The target is VapC from Pseudomonadota, a ribonuclease of the kind found in bacterial toxin-antitoxin systems. The site is a mostly helical surface that also takes in a short loop and a strand tryptophan.

Target sequence: MLIDTDVLIWMTRGHAAAAARLQLISPWRISAVTYIELVQGCRDKQELKRIKQGLAQCDTCIVPVTASISARAMDLVDIYALSHNMQLGDALIAATALEHGNTVLTANAKHFGPVDGLRIELFTP

The binder is a nanobody, starting from: QLQLVESGGGLVQAGGSMRLSCAASRNIGFFPTGWHRQAPGKQRELVAKIVFFNPDYADSVKGRFTISRDNTKNTVYLQMNSLKVEDTAVYYCAAYDARDRRTYWGQGTQVTVSS

All structures and outcomes here are computed, and none rests on a binding measurement. Numbering runs sequentially along each chain, without an antibody scheme. Every swap is in the nanobody, and each mutant is compared with its parent, the best design so far.

## Mutant 1: Phe30Pro

Phe30 in CDR1 lies against a largely nonpolar target patch formed by Ala19, Leu22, Gln23, Trp28 and Cys58. With proline there, predicted binding is much weaker, and no reliable pose emerges. Losing the aromatic ring while restricting the backbone may leave this loop unable to fit the patch.

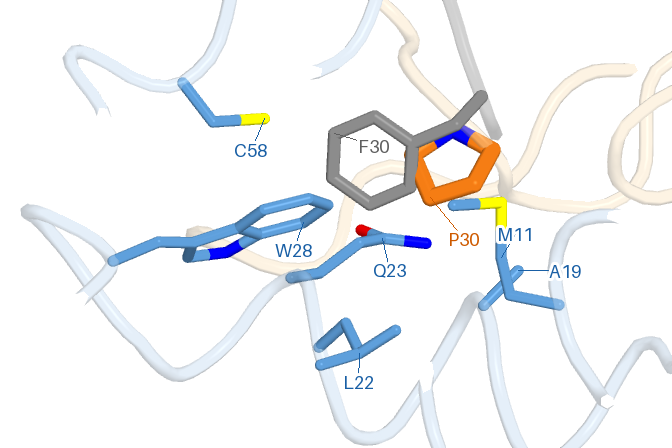
Phe30Pro, with the old side chain gray, the new one orange, and target residues including Leu22 and Trp28 blue. Each close-up shows one of several predicted models, with close polar atoms joined by dashes; some don't hold up in repeat predictions, and the text doesn't count them.

## Mutant 2: Phe30Pro and Phe31Tyr

The same proline swap is paired with tyrosine in place of Phe31, which rests on target Gln23. This mutant comes out far behind in the prediction. Its placement is uncertain, but adding a hydroxyl to the neighbouring ring evidently does not compensate for the proline.

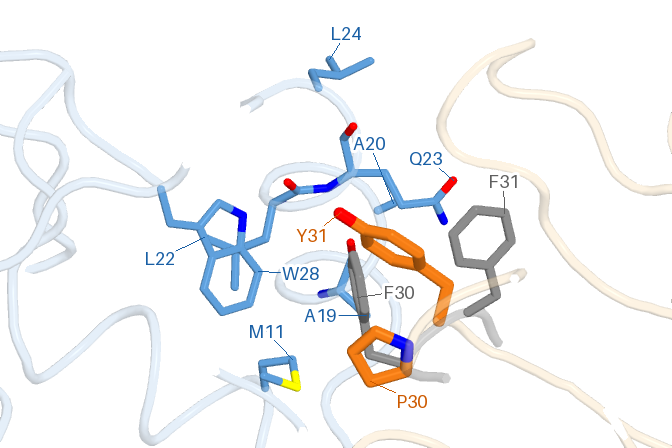
Phe30Pro and Phe31Tyr near target Ala19, Leu22, Gln23 and Trp28.

## Mutant 3: Phe31Met

Here Phe31 alone changes, trading the ring against target Gln23 for a flexible thioether chain. The modelled interaction gets much weaker, with no dependable pose. Hydrophobic character alone seems insufficient at this position.

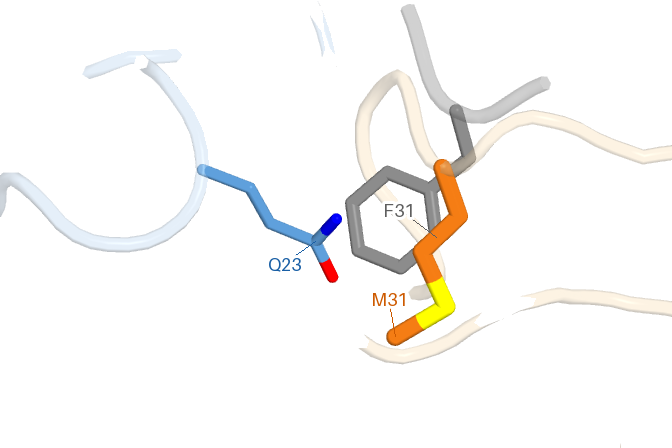
Phe31Met beside target Gln23.

## Mutant 4: Asn27Ser and Arg99Lys

Asn27 in CDR1 contacts target Gln57, while Arg99 in CDR3 only grazes target Gln23 and Leu24. The pair scores far below the parent. Both swaps are chemically mild, and without a trustworthy complex the contacts cannot explain the drop.

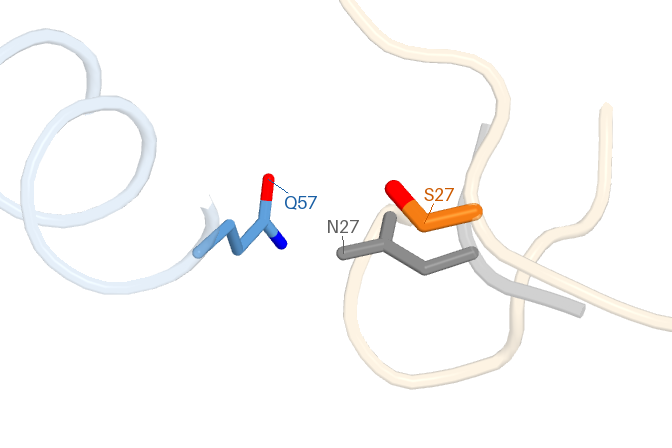
Asn27Ser next to target Gln57.

## Mutant 5: Ala98Thr

Ala98 in CDR3 nestles against target Ala20, Gln23 and Leu24, and its backbone hydrogen-bonds to that glutamine. Predicted affinity falls sharply with threonine. The pose is unresolved, but a branched, partly polar side chain may crowd a space suited to a methyl group and disturb the backbone bond.

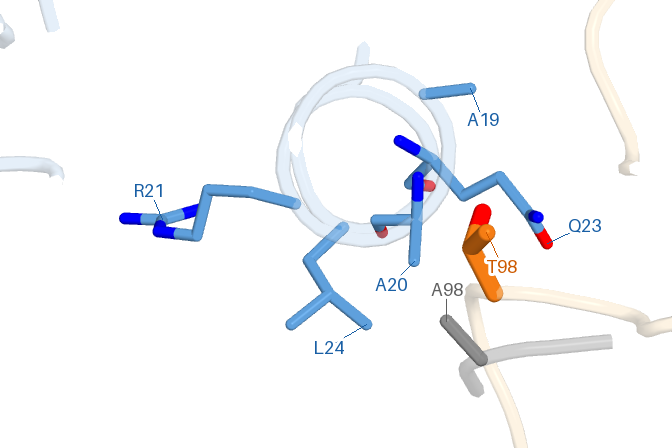
Ala98Thr among target Ala20, Gln23 and Leu24.

## Mutant 6: Pro32Leu and Asn54Glu

Pro32 in CDR1 touches target Ala16 and Ala19, and Asn54 in CDR2 meets target Arg13 and Gly14. Predicted binding is far weaker, leaving no credible pose. Glutamate could in principle pair with the arginine, but nothing suggests a net benefit, and either swap could be responsible.

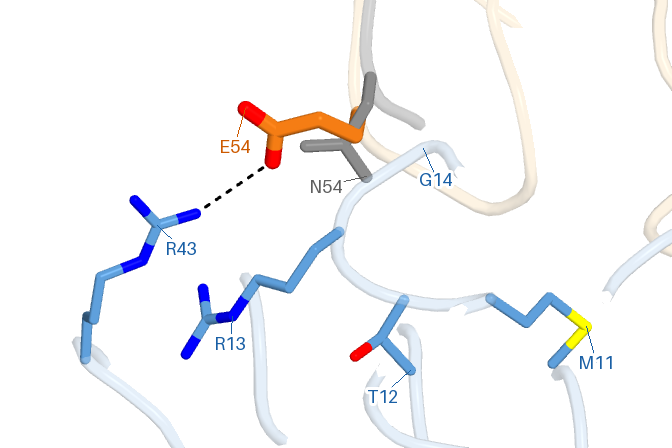
Asn54Glu near target Thr12, Arg13 and Gly14.

## Mutant 7: Phe30Val and Arg101Gly

Phe30 covers the target patch around Leu22 and Trp28, whereas Arg101 in CDR3 has no lasting target contact. The mutant scores well below the parent and finds no settled placement. Valine may fit the patch poorly, or glycine may loosen CDR3.

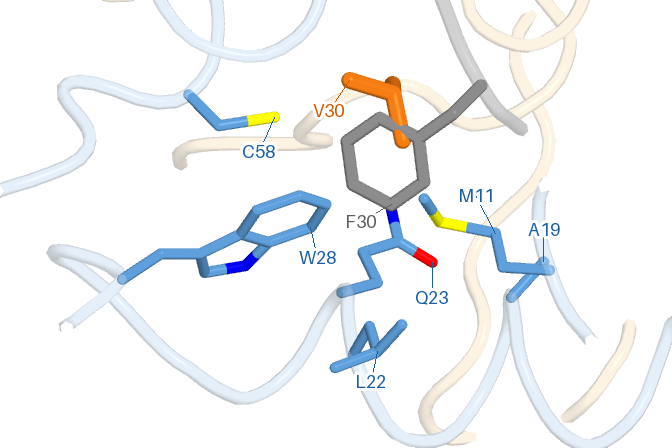
Phe30Val facing target Leu22, Trp28 and Cys58.

## Mutant 8: Val51Ser and Asp97Gln

Val51 in CDR2 sits on target Gly14 and Ala16, and Asp97 in CDR3 brushes target Gln23. Together the swaps make the modelled interaction much weaker, with no clear pose. Serine plausibly gives up nonpolar packing over those small target residues, though its effect cannot be separated from the glutamine's.

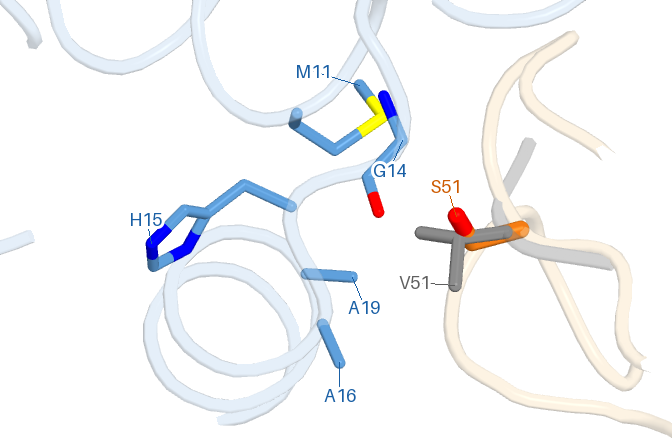
Val51Ser by target Gly14, His15 and Ala16.

## Mutant 9: Phe30Ile and Phe31Asn

Both CDR1 rings are replaced, Phe30 on the target's nonpolar patch and Phe31 on target Gln23. Predicted affinity falls steeply. No new contacts can be trusted, but a branched aliphatic residue followed by a small amide may not reproduce the surface this loop presents.

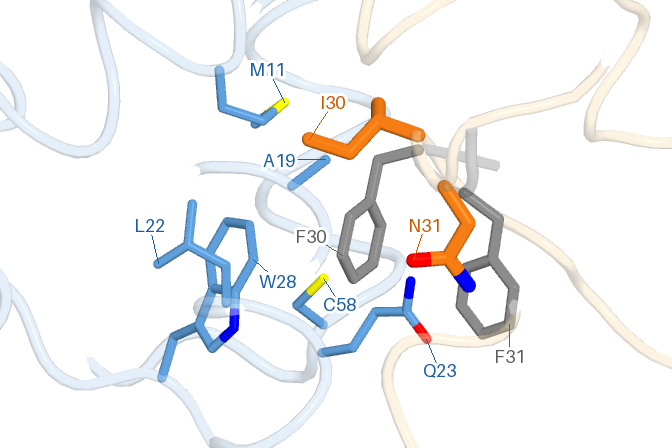
Phe30Ile and Phe31Asn with target Leu22, Gln23 and Trp28.

## Mutant 10: Phe30Met and Asn54Ser

Methionine takes Phe30's place on the same patch, and serine shortens Asn54, which contacts target Arg13 and Gly14. In the prediction this pair comes out a long way behind, without a convincing complex. Methionine keeps the greasiness but lacks the ring's rigid shape, which may matter, as may the shorter reach of serine.

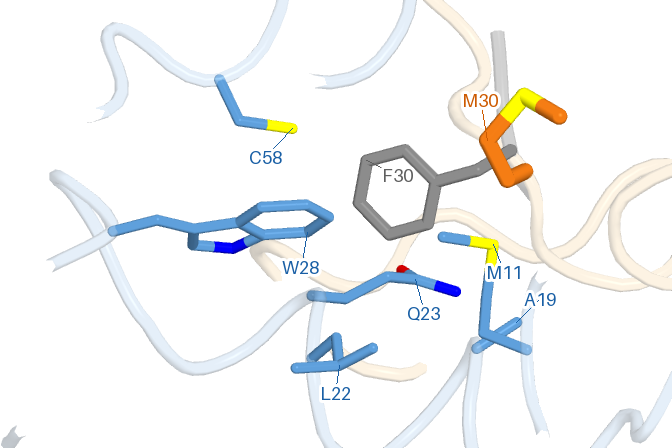
Phe30Met near target Met11, Leu22 and Trp28.

## Mutant 11: Tyr96Asn and Arg99Gly

In CDR3, Tyr96 leans on target Ala20 and makes a backbone hydrogen bond to target Gln23, while Arg99 skims target Gln23 and Leu24. Predicted binding is much weaker and the pose indeterminate. Removing the ring and adding a flexible glycine could unsettle the loop that positions the bond.

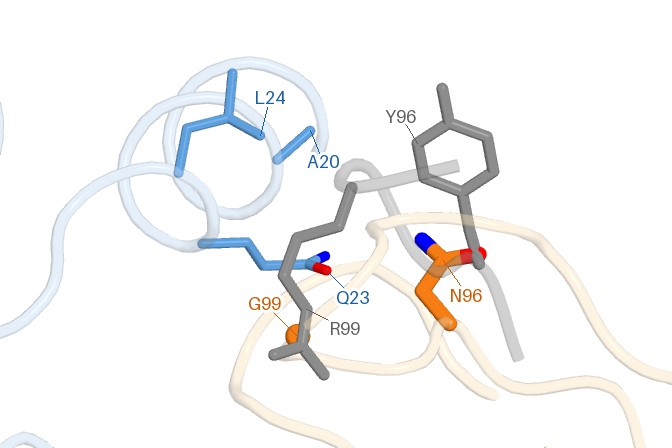
Tyr96Asn and Arg99Gly opposite target Ala20, Gln23 and Leu24.

## Mutant 12: Phe30Ile and Phe53Tyr

Isoleucine again replaces Phe30 on the nonpolar patch, now with a hydroxyl added to Phe53, a CDR2 residue lying against target Arg50. The result scores far below the parent and has no reliable pose. Sharing Phe30Ile with mutant 9 casts suspicion on that swap, but neither mutant isolates it.

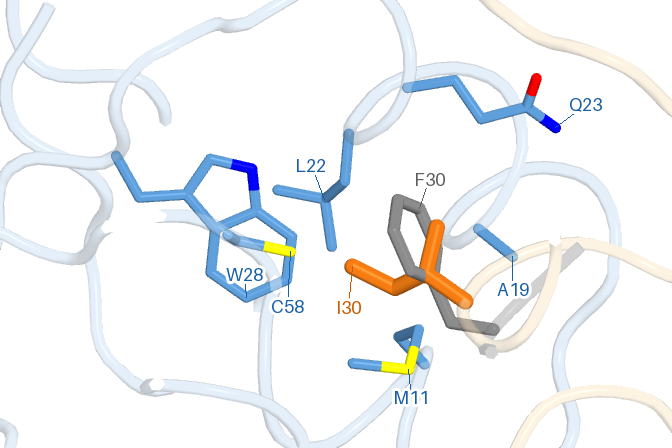
Phe30Ile beside target Ala19, Leu22 and Trp28.

## Mutant 13: Val51Met and Phe52Met

These CDR2 neighbours touch different parts of the target: Val51 meets its Gly14 and Ala16, and Phe52 its Met11, Thr12, Arg50 and Ile51. The modelled interaction gets far weaker, and the placement becomes uncertain. Two flexible chains probably define a packing surface less well than a compact branch and a flat ring.

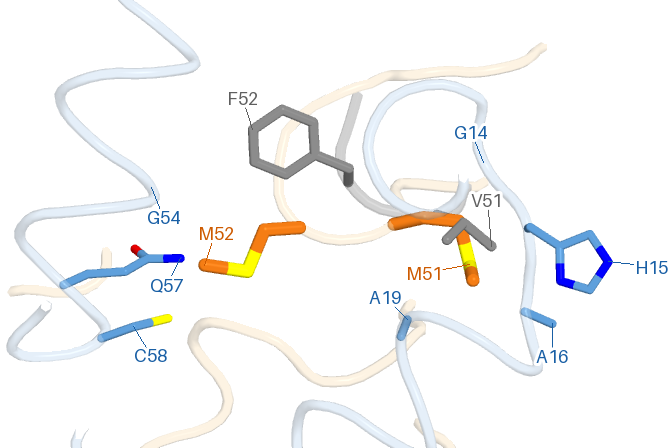
Val51Met and Phe52Met with target Gly14, Ala16, Gly54 and Cys58.

## Mutant 14: Phe30Pro and Phe31Gly

Proline replaces Phe30 on the nonpolar patch, and glycine removes the Phe31 side chain from target Gln23. Predicted binding is stronger, so this mutant becomes the parent.

Pro30 keeps the phenylalanine's partners and adds target Met11, while Gly31 hardly reaches target Gln23. The binder's Ile28 gains a backbone hydrogen bond to that glutamine. In CDR2, Phe52 picks up target Trp28 and leaves target Ile51, Phe53 gains target Gly54, and Asn54 loses target Arg13.

Mutants 1 and 2 carry the same proline with an aromatic neighbour, so glycine makes the difference in that setting. Its small size and backbone freedom likely let the loop accommodate proline and settle against the target. Whether glycine helps without proline is untested.

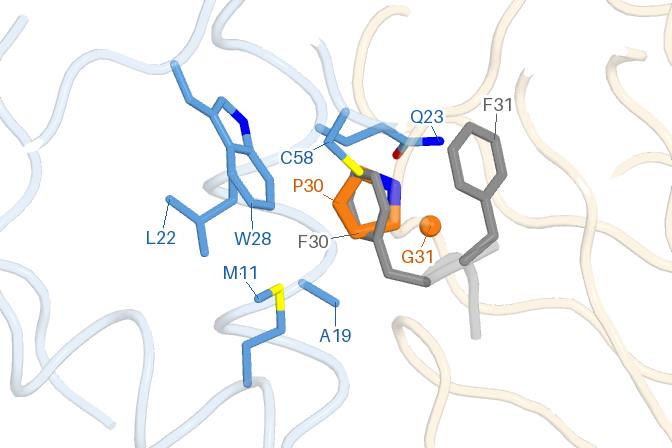
Phe30Pro and Phe31Gly with target Met11, Leu22, Gln23 and Trp28.

## Mutant 15: Phe53Ser and Asp97Asn

In the new parent, Phe53 spans target Arg50, Gly54 and Gln57, and Asp97 remains at the fringe of target Gln23. Predicted affinity falls a long way, with no dependable pose. Serine cannot cover a helix face as a ring does, which is the likelier cause, although losing the aspartate's charge may contribute.

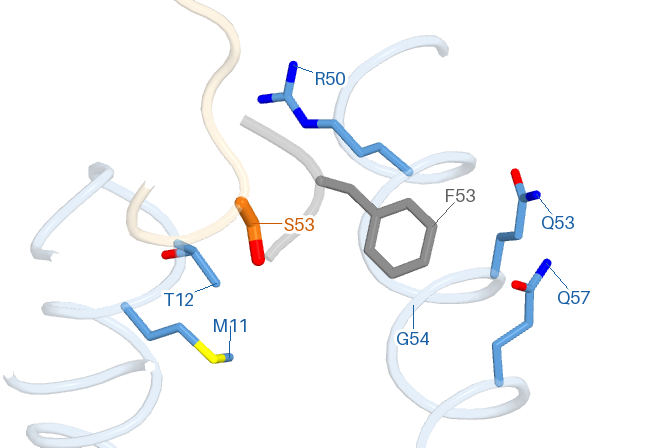
Phe53Ser alongside target Arg50, Gly54 and Gln57.

## Mutant 16: Pro32Val and Phe52Val

Pro32 now rests on target Ala16, and Phe52 on target Met11, Thr12, Trp28, Gly54 and Cys58. With valine at both positions, the mutant comes out far behind in the prediction. The complex is unresolved, but valine is probably too short to bridge the surfaces Phe52 joins; a cost at position 32 cannot be excluded.

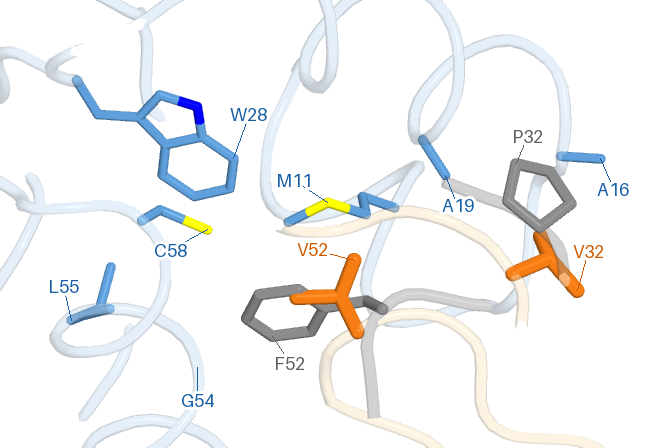
Pro32Val and Phe52Val near target Met11, Ala16, Trp28 and Cys58.

## Mutant 17: Pro55Ala and Asp56Glu

Further along CDR2, Pro55 makes only glancing contact with target Arg50, and Asp56 has no consistent target partner. This mutant scores above the parent, and both swaps are carried forward.

Neither new residue holds a steady contact with the target, and Phe53 loses its packing against target Gln57, so the contacts do not explain the gain. An indirect effect on loop shape is possible, from either swap or both.

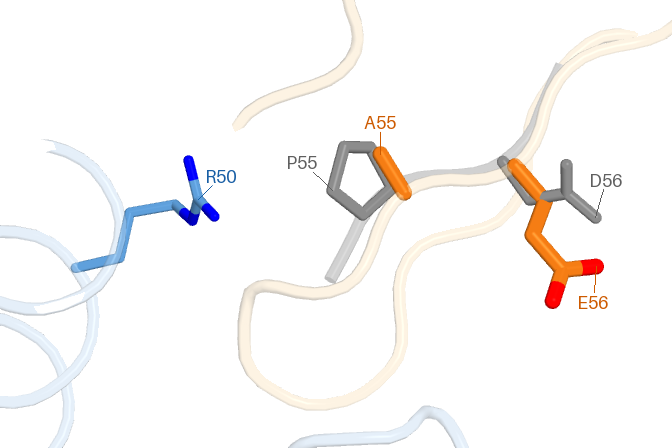
Pro55Ala and Asp56Glu shown with target Arg50.

## Mutant 18: Pro32Leu

Pro32, which touches target Ala16, is swapped on its own for leucine. Predicted affinity rises, and the leucine is kept.

Leu32 still contacts target Ala16, and Asn54 regains target Arg13. A longer nonpolar chain or a freer backbone may improve how the loops sit. The same swap is part of mutant 6, so the loss there may reflect Asn54Glu or the earlier loop sequences.

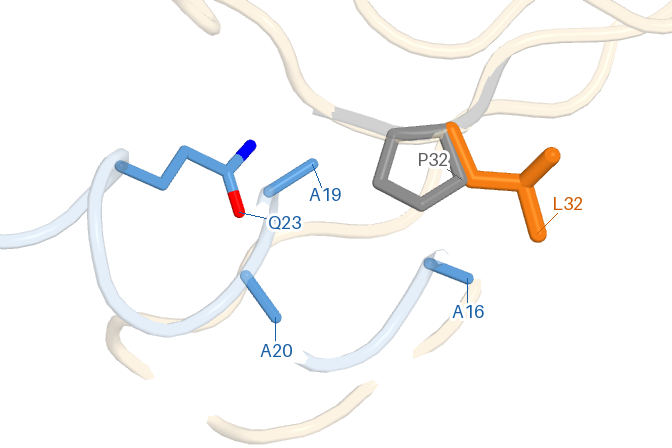
Pro32Leu near target Ala16, Ala19 and Ala20.

## Mutant 19: Pro30Arg and Asn54Leu

Pro30 occupies the target patch of Met11, Ala19, Leu22, Gln23, Trp28 and Cys58, while Asn54 lies on target Arg13 and Gly14. The modelled interaction gets much weaker and yields no credible pose, so the parent stays. A long, charged arginine probably suits the nonpolar patch badly, and leucine also removes a polar group beside the target's loop.

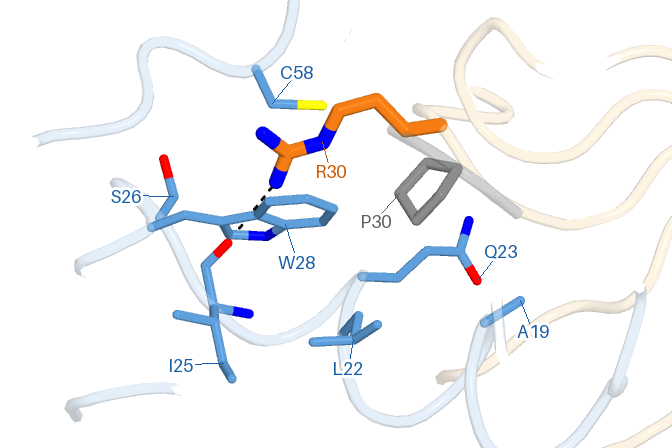
Pro30Arg among target Leu22, Gln23, Trp28 and Cys58.

## The resulting design and what the target favors

The best design is mutant 18, carrying Phe30Pro, Phe31Gly, Pro32Leu, Pro55Ala and Asp56Glu. Its predicted binding is far stronger than the starting nanobody's, and its interface is modelled with confidence.

Final sequence: QLQLVESGGGLVQAGGSMRLSCAASRNIGPGLTGWHRQAPGKQRELVAKIVFFNAEYADSVKGRFTISRDNTKNTVYLQMNSLKVEDTAVYYCAAYDARDRRTYWGQGTQVTVSS

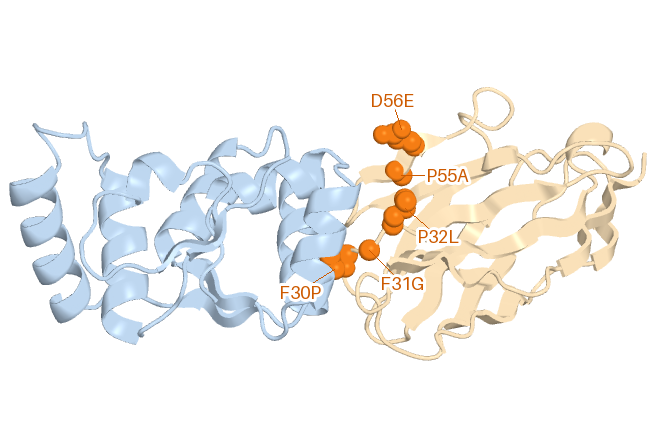
The whole final complex, with the target pale blue, the binder pale orange, and side chains that differ from the start as orange spheres.

The predictions favor nonpolar cover over the target patch around Met11, Leu22, Trp28 and Cys58. Binder Pro30 provides it when followed by glycine, with the Phe52 ring sharing the patch. Phe53 finishes against target Thr12, Arg50 and Ile51. Aliphatic Leu32 and Val51 suit target Ala16, and polar Asn54 sits by target Arg13 and Gly14.

Target Gln23 anchors backbone hydrogen bonds from binder Ile28, Tyr96 and Ala98, and framework Asn71 makes a backbone hydrogen bond with target Gln57. Loop shape therefore seems to matter alongside side-chain chemistry, with alanine preferred to threonine at 98 and the Ala55 and Glu56 pair favored just outside the interface.

The predictions argue against an aromatic residue directly after Pro30. Less firmly, since those swaps come in pairs, they also disfavor charge at binder position 30, serine at 51, and loss of the rings at 52, 53 and 96.